# Substitutions in a nanobody modelled against a bacterial transcriptional regulator

A tryptophan carried on a loop was the most distinctive residue of the binding site on the target, a bacterial transcriptional regulator. The site also included helical stretches bearing aromatic, aliphatic and charged side chains. No binding was measured; all structures and outcomes described here were computed.

Target sequence: MNKLNIGIASYEEMKQWTLDVAAGRIKPDPSGPKLWFTSLKAAANLFTEENRQLLKVIAEQHPQSIAELEKLTHRKASNLSRTLKKLEQYGLVRLVEAEEGRTRGKRPVRPELLVDSVNVSLSLL

Starting nanobody sequence: QVQLVESGGGLVQAGGSLRLSCAASGSDLGNEAVGWYRQAPGKQRELVAAILGPDLKFYADSVKGRFTLSRDNAKNTVYLQMNSLKPEDTAVYYCNVLTGVEYWGQGTQVTVSS

Structure prediction before any mutation:
Amino acid sequence: MNKLNIGIASYEEMKQWTLDVAAGRIKPDPSGPKLWFTSLKAAANLFTEENRQLLKVIAEQHPQSIAELEKLTHRKASNLSRTLKKLEQYGLVRLVEAEEGRTRGKRPVRPELLVDSVNVSLSLL
Amino acid sequence: QVQLVESGGGLVQAGGSLRLSCAASGSDLGNEAVGWYRQAPGKQRELVAAILGPDLKFYADSVKGRFTLSRDNAKNTVYLQMNSLKPEDTAVYYCNVLTGVEYWGQGTQVTVSS
């Protein structure tokens, strides 16, 4: 249901598109990509098999903390935190602080999946 | 739909720095592409910088290396860090989503004295 449309285009193509939109020469398609990568490799570095499996665990197991996710995935918490932050930057997950703010020190955060699927548009020009 | 408010302008000496803020209200900005524009008196509004994704940012040649875009989704805000300011950077600065270039706010005045 919730889809993220991404596009792949070179920096120069996106620069020209940006200038054309700003000048009113092109009207962006509202259904088109909202997030762009400059190469297929850049997109693949985010959508690794490891990251897909992580997202699947989040979607199916609903972990309530990074510590729980560590147990479910057998990955170190530091590596998970770094990966989740990157996924959050790209709008795939949200990191939500626990409602129980009475705990001293760091509050636990849980990942929440924001999208069900990703559509990729690739320009072959 | 998305209401964007510019702030952070002011008077600064050449070589100084300012940080402009583009804050969204009413709705979540998300990954919407945001552009910063400027208009000096008697000149057309020009695109200064745009952020289209975490790793995709565009800068006009006149500001490349001096201006830096960033986004803080928790604060629903896009920032323009302006360093090494020159008198020719004097203008009213506006932000807008790229799909909404027909709707402009009041902007924020940046004045760089020599």

Residues were numbered sequentially along each chain, without an antibody numbering scheme. Each mutant was made from, and compared with, the best design up to that point, termed the baseline.

## 1. Tyrosine in place of Phe58

Phe58, in the binder's CDR2, rested against Lys15 and Leu19 on a target helix. Relative to the baseline, tyrosine in its place made the nanobody an equivalent predicted binder. The new ring met the same residues, and its hydroxyl apparently added nothing useful. Phenylalanine was kept.

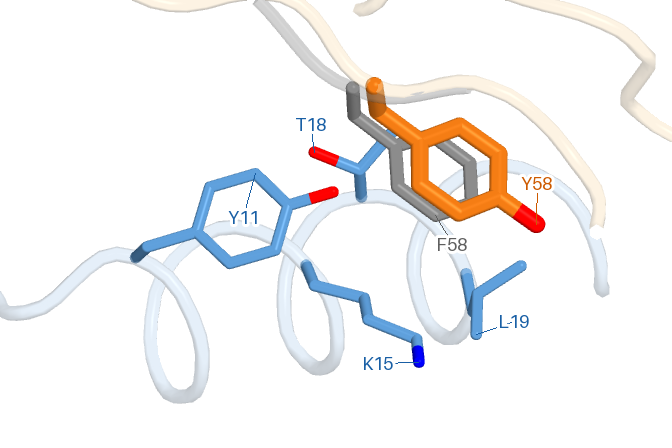
Tyrosine (orange) in place of binder Phe58 (gray), with target Tyr11, Lys15, Thr18 and Leu19 (blue). Here and below, any dashes link polar atoms that lie close in one sampled model; the text follows the consensus of the predictions, so the two can differ.

## 2. Lysine in place of Asp55

Asp55 of CDR2 formed a hydrogen bond with target Tyr90. With lysine in its place, the complex was predicted to be about as stable as before. The lysine only grazed Tyr90, suggesting that the hydrogen bond contributed little in the starting pose. The baseline was unchanged.

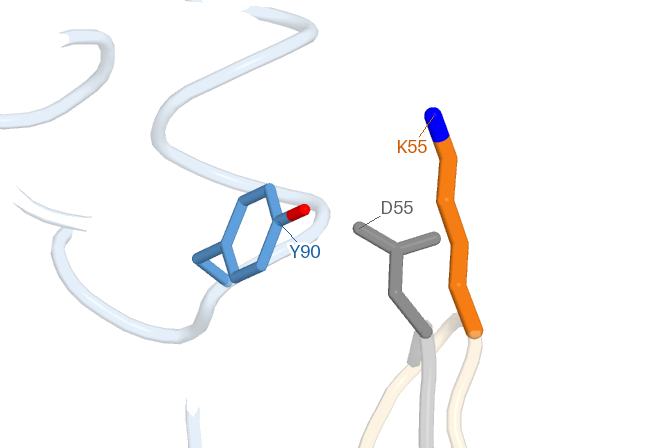
Lysine in place of binder Asp55, with target Tyr90.

## 3. Tyrosine in place of Leu98

Leu98, in CDR3, made a hydrophobic contact with target Trp17. The predicted effect of tyrosine at this position was negative. The mutant could not be placed reliably on the target, so no new contacts could be assigned. A polar hydroxyl may have been hard to accommodate beside this nonpolar surface. Leucine was retained.

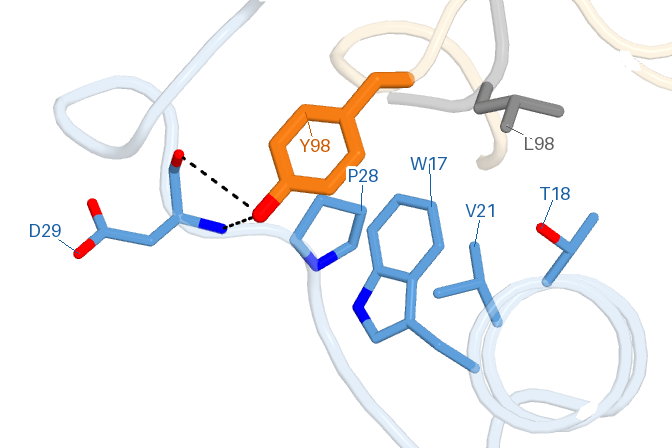
Tyrosine in place of binder Leu98, with target Trp17, Thr18, Val21, Pro28 and Asp29.

## 4. Aspartate in place of Pro54

Pro54 of CDR2 lay against Gln89 and Tyr90 on a second target helix. Aspartate in its place made the nanobody a poorer predicted binder than the baseline. The binding geometry was again uncertain. Proline restrains the backbone and offers a compact nonpolar surface, and losing either property could have been responsible. The substitution was dropped.

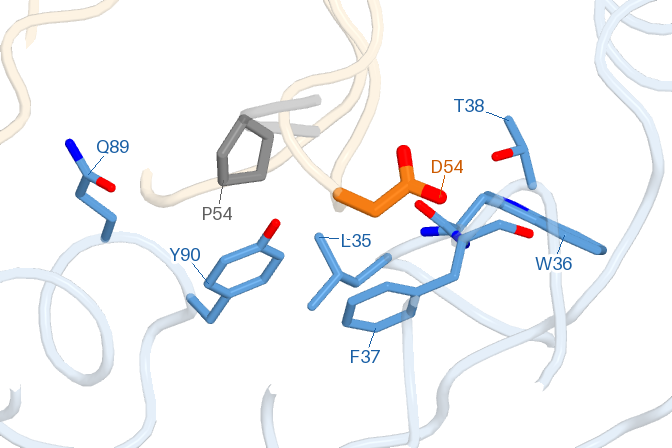
Aspartate in place of binder Pro54, superimposed on the baseline pose, with target Leu35, Trp36, Gln89 and Tyr90.

## 5. Phenylalanine in place of Leu98

Leu98, the binder's contact with target Trp17, was next replaced by phenylalanine. The modelled complex was about as stable as before. The ring reached target Thr18 and Val21 as well as Trp17. Elsewhere, binder Ala33 gained a backbone hydrogen bond with target Lys34, and binder Asp55 exchanged its bond to Tyr90 for a salt bridge with Lys86. Binder Leu47 and Thr99, however, lost touch with target Ala22 and Pro28, respectively.

These changes may have cancelled out, and the mutant was not adopted. Because an aromatic ring was tolerated, the hydroxyl was the likelier fault in mutant 3.

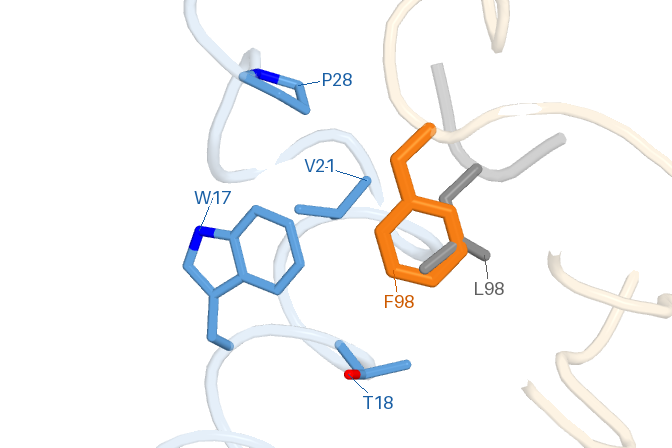
Phenylalanine in place of binder Leu98, with target Trp17, Thr18, Val21 and Pro28.

## 6. Glycine in place of Asn31

Asn31, in CDR1, made only glancing contact with target Lys34, Gln89, Tyr90 and Gly91. The predicted effect of glycine in its place was strongly positive, and this mutant became the baseline.

Gly31 itself merely brushed target Leu35, Gln89 and Gly91, and the gains lay elsewhere. Binder Ala33 and Leu52 formed main-chain hydrogen bonds with the backbone of target Lys34 and Trp36, respectively, and Leu52 also settled against Trp36. The binder gave up the salt bridge from Glu32 to Lys34, the hydrogen bond from Asp55 to Tyr90 and the contact of Thr99 with Pro28. Removing the side chain probably provided the room or flexibility for the nanobody to pair with the target loop, backbone to backbone.

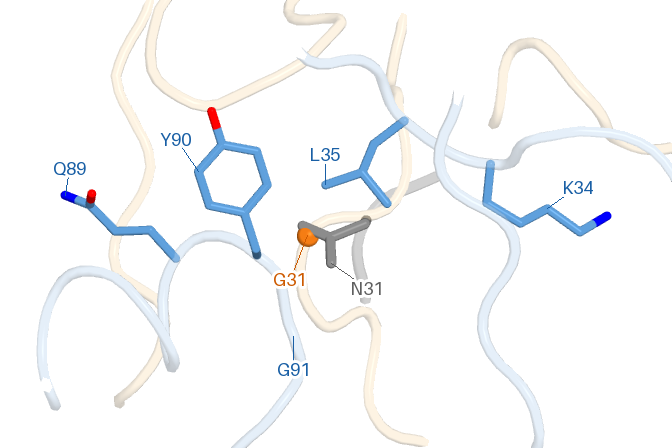
Glycine in place of binder Asn31, with target Lys34, Leu35, Gln89, Tyr90 and Gly91.

## 7. Threonine in place of Asp55

In the new baseline, binder Asp55 formed a salt bridge with target Lys86. Threonine in its place made the nanobody a much poorer predicted binder. Thr55 had no persistent partner, and binder Leu52 and Thr99 lost their packing against target Trp36, although the salt bridge from Glu32 to Lys34 returned.

Lysine had been tolerated here when the partner was Tyr90, so the value of aspartate seemed to depend on the pose. The branched threonine may also have disturbed the CDR2 turn. Asp55 was kept.

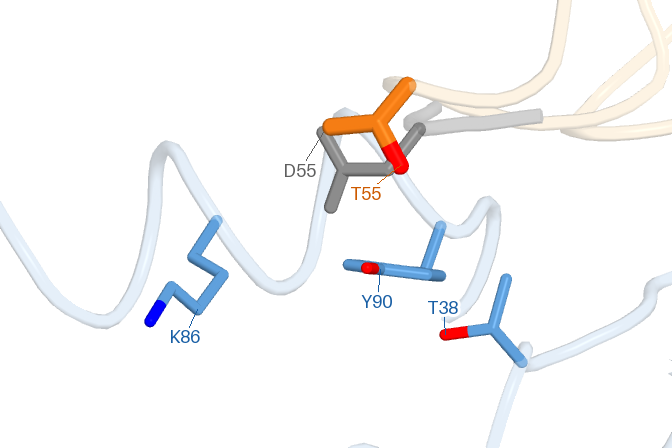
Threonine in place of binder Asp55, with target Thr38, Lys86 and Tyr90.

## 8. Tyrosine in place of Pro54

Binder Pro54 still sat against target Gln89 and Tyr90. With tyrosine in its place, the complex was predicted to be far less stable. The tyrosine kept both neighbours and added a hydrogen bond to Gln89, while binder Phe58 reached target Met14. However, binder Leu52 lost its backbone bond with Trp36, Leu47 left Thr18 and Phe58 left Leu19.

The local gain appeared to come at the cost of displacing CDR2. Together with mutant 4, this suggested that proline helped to set the shape of the loop, and it was retained.

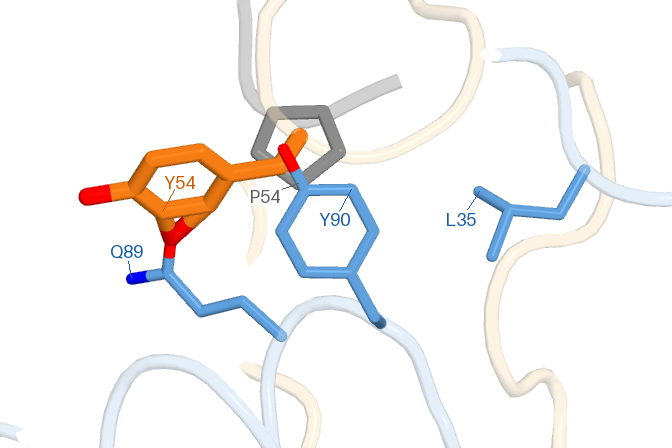
Tyrosine in place of binder Pro54, with target Leu35, Gln89 and Tyr90.

## 9. Alanine in place of Phe58

The ring of binder Phe58 covered target Lys15 and Leu19. The computed effect of alanine in its place was negative. Ala58 touched Tyr11 and Lys15, binder Leu47 moved from target Ala22 to Leu19, and binder Asp61 gained a salt bridge with Lys15. Binder Thr99 also lost contact with Trp36. A methyl group was probably too small to engage this helix face, and the baseline stood.

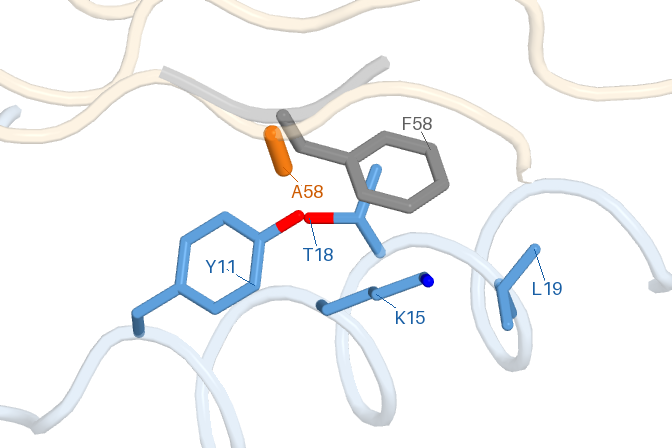
Alanine in place of binder Phe58, with target Tyr11, Lys15, Thr18 and Leu19.

## 10. Glutamine in place of Phe58

Binder Phe58, with its nonpolar contacts to target Lys15 and Leu19, was then replaced by glutamine. Relative to the baseline, this made the nanobody a better predicted binder, and the substitution was carried forward.

Gln58 lay along target Tyr11 and Lys15 and formed hydrogen bonds with Thr18 and the backbone of Tyr11. Its flexible amide evidently reached polar partners that neither the rings nor alanine had bonded to. The gain came despite binder Lys64 approaching the similarly charged target Lys15.

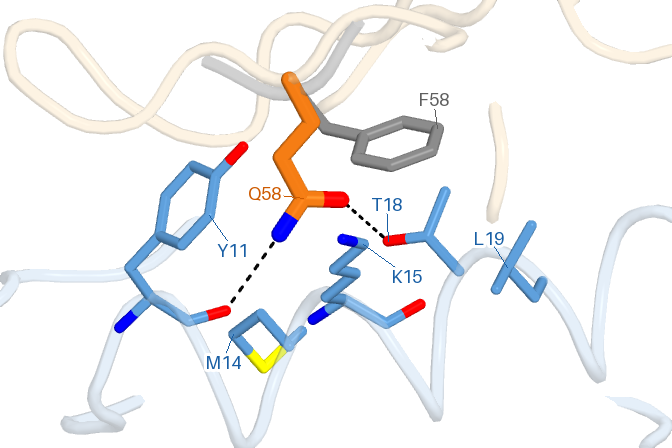
Glutamine in place of binder Phe58, with target Tyr11, Met14, Lys15, Thr18 and Leu19.

## 11. Threonine in place of Gly31

Binder Gly31 lightly touched target Lys34, Leu35, Gln89 and Gly91. With threonine in its place, the modelled complex was much less stable. Thr31 added only a faint contact with Tyr90. The binder lost the salt bridge from Asp28 to Arg94, along with the packing of Asn73 against Glu88 and of Thr99 against Lys34. Even a small branched side chain seemed to hinder close approach, so glycine remained.

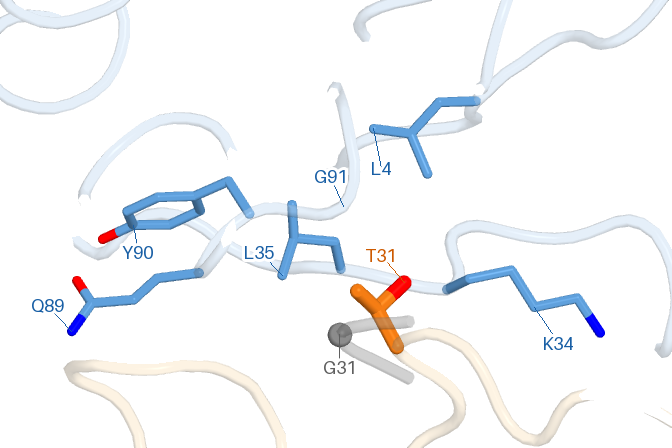
Threonine in place of binder Gly31, with target Lys34, Leu35, Gln89, Tyr90 and Gly91.

## 12. Serine in place of Gly53

Gly53 of CDR2 made marginal contact with target Trp36. The predicted effect of serine in its place was strongly negative. Yet Ser53 formed a hydrogen bond with the Trp36 backbone and leaned on Tyr90, while binder Ala33 reached Trp36 and Asp55 bonded to Tyr90. Only the contact of binder Leu47 with target Ala22 disappeared.

The contacts did not explain the outcome, though the loop may have required a conformation most accessible to glycine. The mutant was set aside.

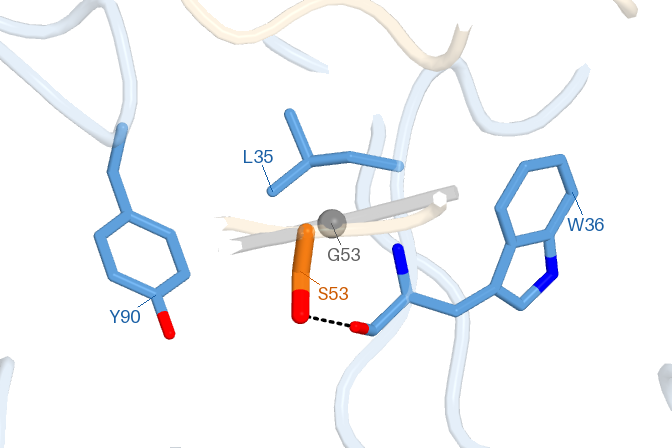
Serine in place of binder Gly53, with target Leu35, Trp36 and Tyr90.

## 13. Isoleucine in place of Gly31

Binder Gly31, which skimmed target Lys34, Leu35, Gln89 and Gly91, was next replaced by isoleucine. This made the nanobody a far poorer predicted binder than the baseline. Ile31 pressed against target Leu4, Lys34, Leu35, Tyr90 and Gly91, and the salt bridge from binder Asp28 to Arg94 was again lost.

Asparagine, threonine and isoleucine had all fared much worse than glycine, which pointed to limited space or a backbone requirement, regardless of polarity. Glycine was kept.

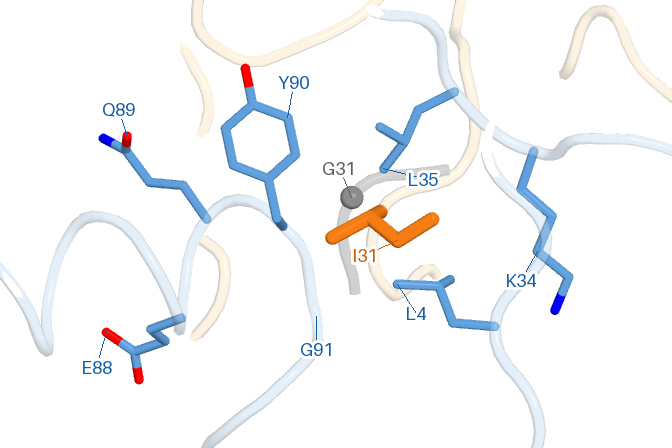
Isoleucine in place of binder Gly31, with target Leu4, Lys34, Leu35, Tyr90 and Gly91.

## 14. Serine in place of Asp28

Asp28, in CDR1, formed a salt bridge with Arg94 on a target strand. With serine in its place, the complex was predicted to be about as stable as before. Ser28 made no lasting contact, so the salt bridge appeared dispensable, and its loss was unlikely to account for mutants 11 and 13. The baseline was unchanged.

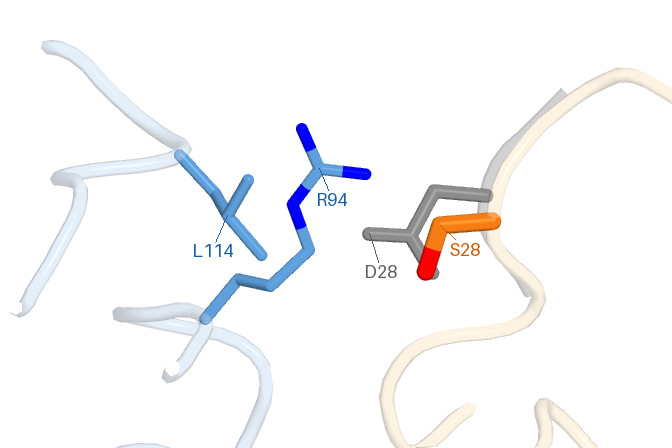
Serine in place of binder Asp28, with target Arg94 and Leu114.

## 15. Glutamate in place of Asp28

Binder Asp28, the partner of target Arg94, was also lengthened to glutamate. The predicted effect on binding was neutral. Glu28 preserved the salt bridge and added packing against the arginine. Ion pairs exposed to water often contribute little, which would fit both results at this position. Aspartate was retained.

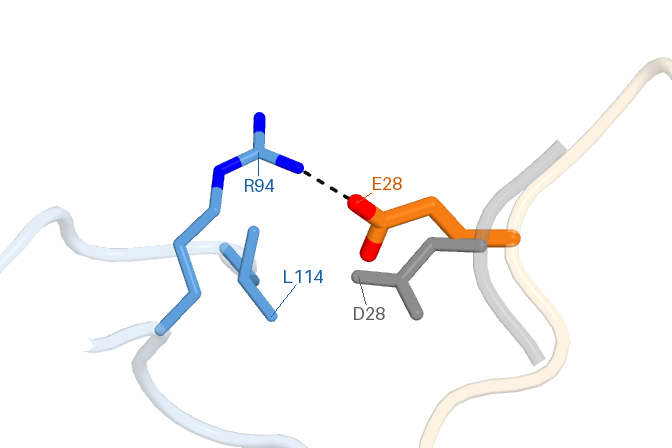
Glutamate in place of binder Asp28, with target Arg94 and Leu114.

## 16. Asparagine in place of Tyr59

Tyr59 of CDR2 made only slight contact with target Tyr11. Asparagine in its place gave a predicted binder equivalent to the baseline. Asn59 was similarly peripheral, and binder Lys64 no longer lay close to target Lys15. Neither the ring nor that charge repulsion appeared to matter much, and the substitution was not adopted.

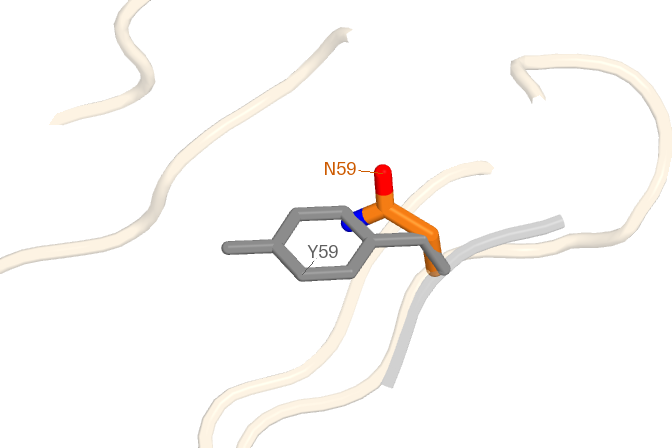
Asparagine in place of binder Tyr59, with no target residue near enough to be drawn.

## The resulting design

The best design was mutant 10, which carried glycine in place of Asn31 and glutamine in place of Phe58. It was predicted to bind far better than the starting nanobody, although its interface was modelled with only moderate confidence.

Final nanobody sequence: QVQLVESGGGLVQAGGSLRLSCAASGSDLGGEAVGWYRQAPGKQRELVAAILGPDLKQYADSVKGRFTLSRDNAKNTVYLQMNSLKPEDTAVYYCNVLTGVEYWGQGTQVTVSS

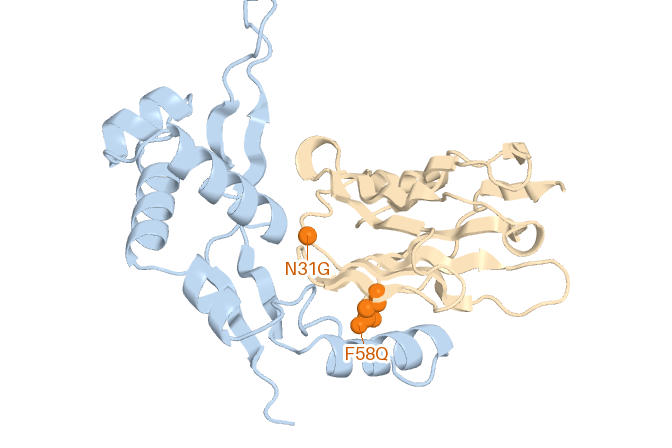
The whole final complex, with the target in pale blue, the binder in pale orange and the side chains that differ from the start as orange spheres.

## What the predictions favored

The predictions favored a binder that lay close against the target loop, with the backbone of binder Ala33 and Leu52 bonded to that of target Lys34 and Trp36. This fit was best served by glycine at binder positions 31 and 53, and by proline at 54 against target Gln89 and Tyr90. In that pose, aspartate at 55, facing target Lys86, was much preferred to threonine.

Along the target helix running from Tyr11 to Ala22, the predictions favored glutamine at binder position 58, able to bond with Thr18 and the Tyr11 backbone, and a nonpolar leucine or phenylalanine at 98 beside Trp17. Binder Tyr37, Leu47, Leu52 and Leu56 supplied further packing on this helix but were not varied. Positions 28 and 59 tolerated the substitutions tried.

The changes to avoid were side chains at 31 or 53, replacement of Pro54, threonine at 55, alanine at 58 and tyrosine at 98. Added contacts did not by themselves improve predicted binding, particularly at positions that appeared to shape the binder's loops.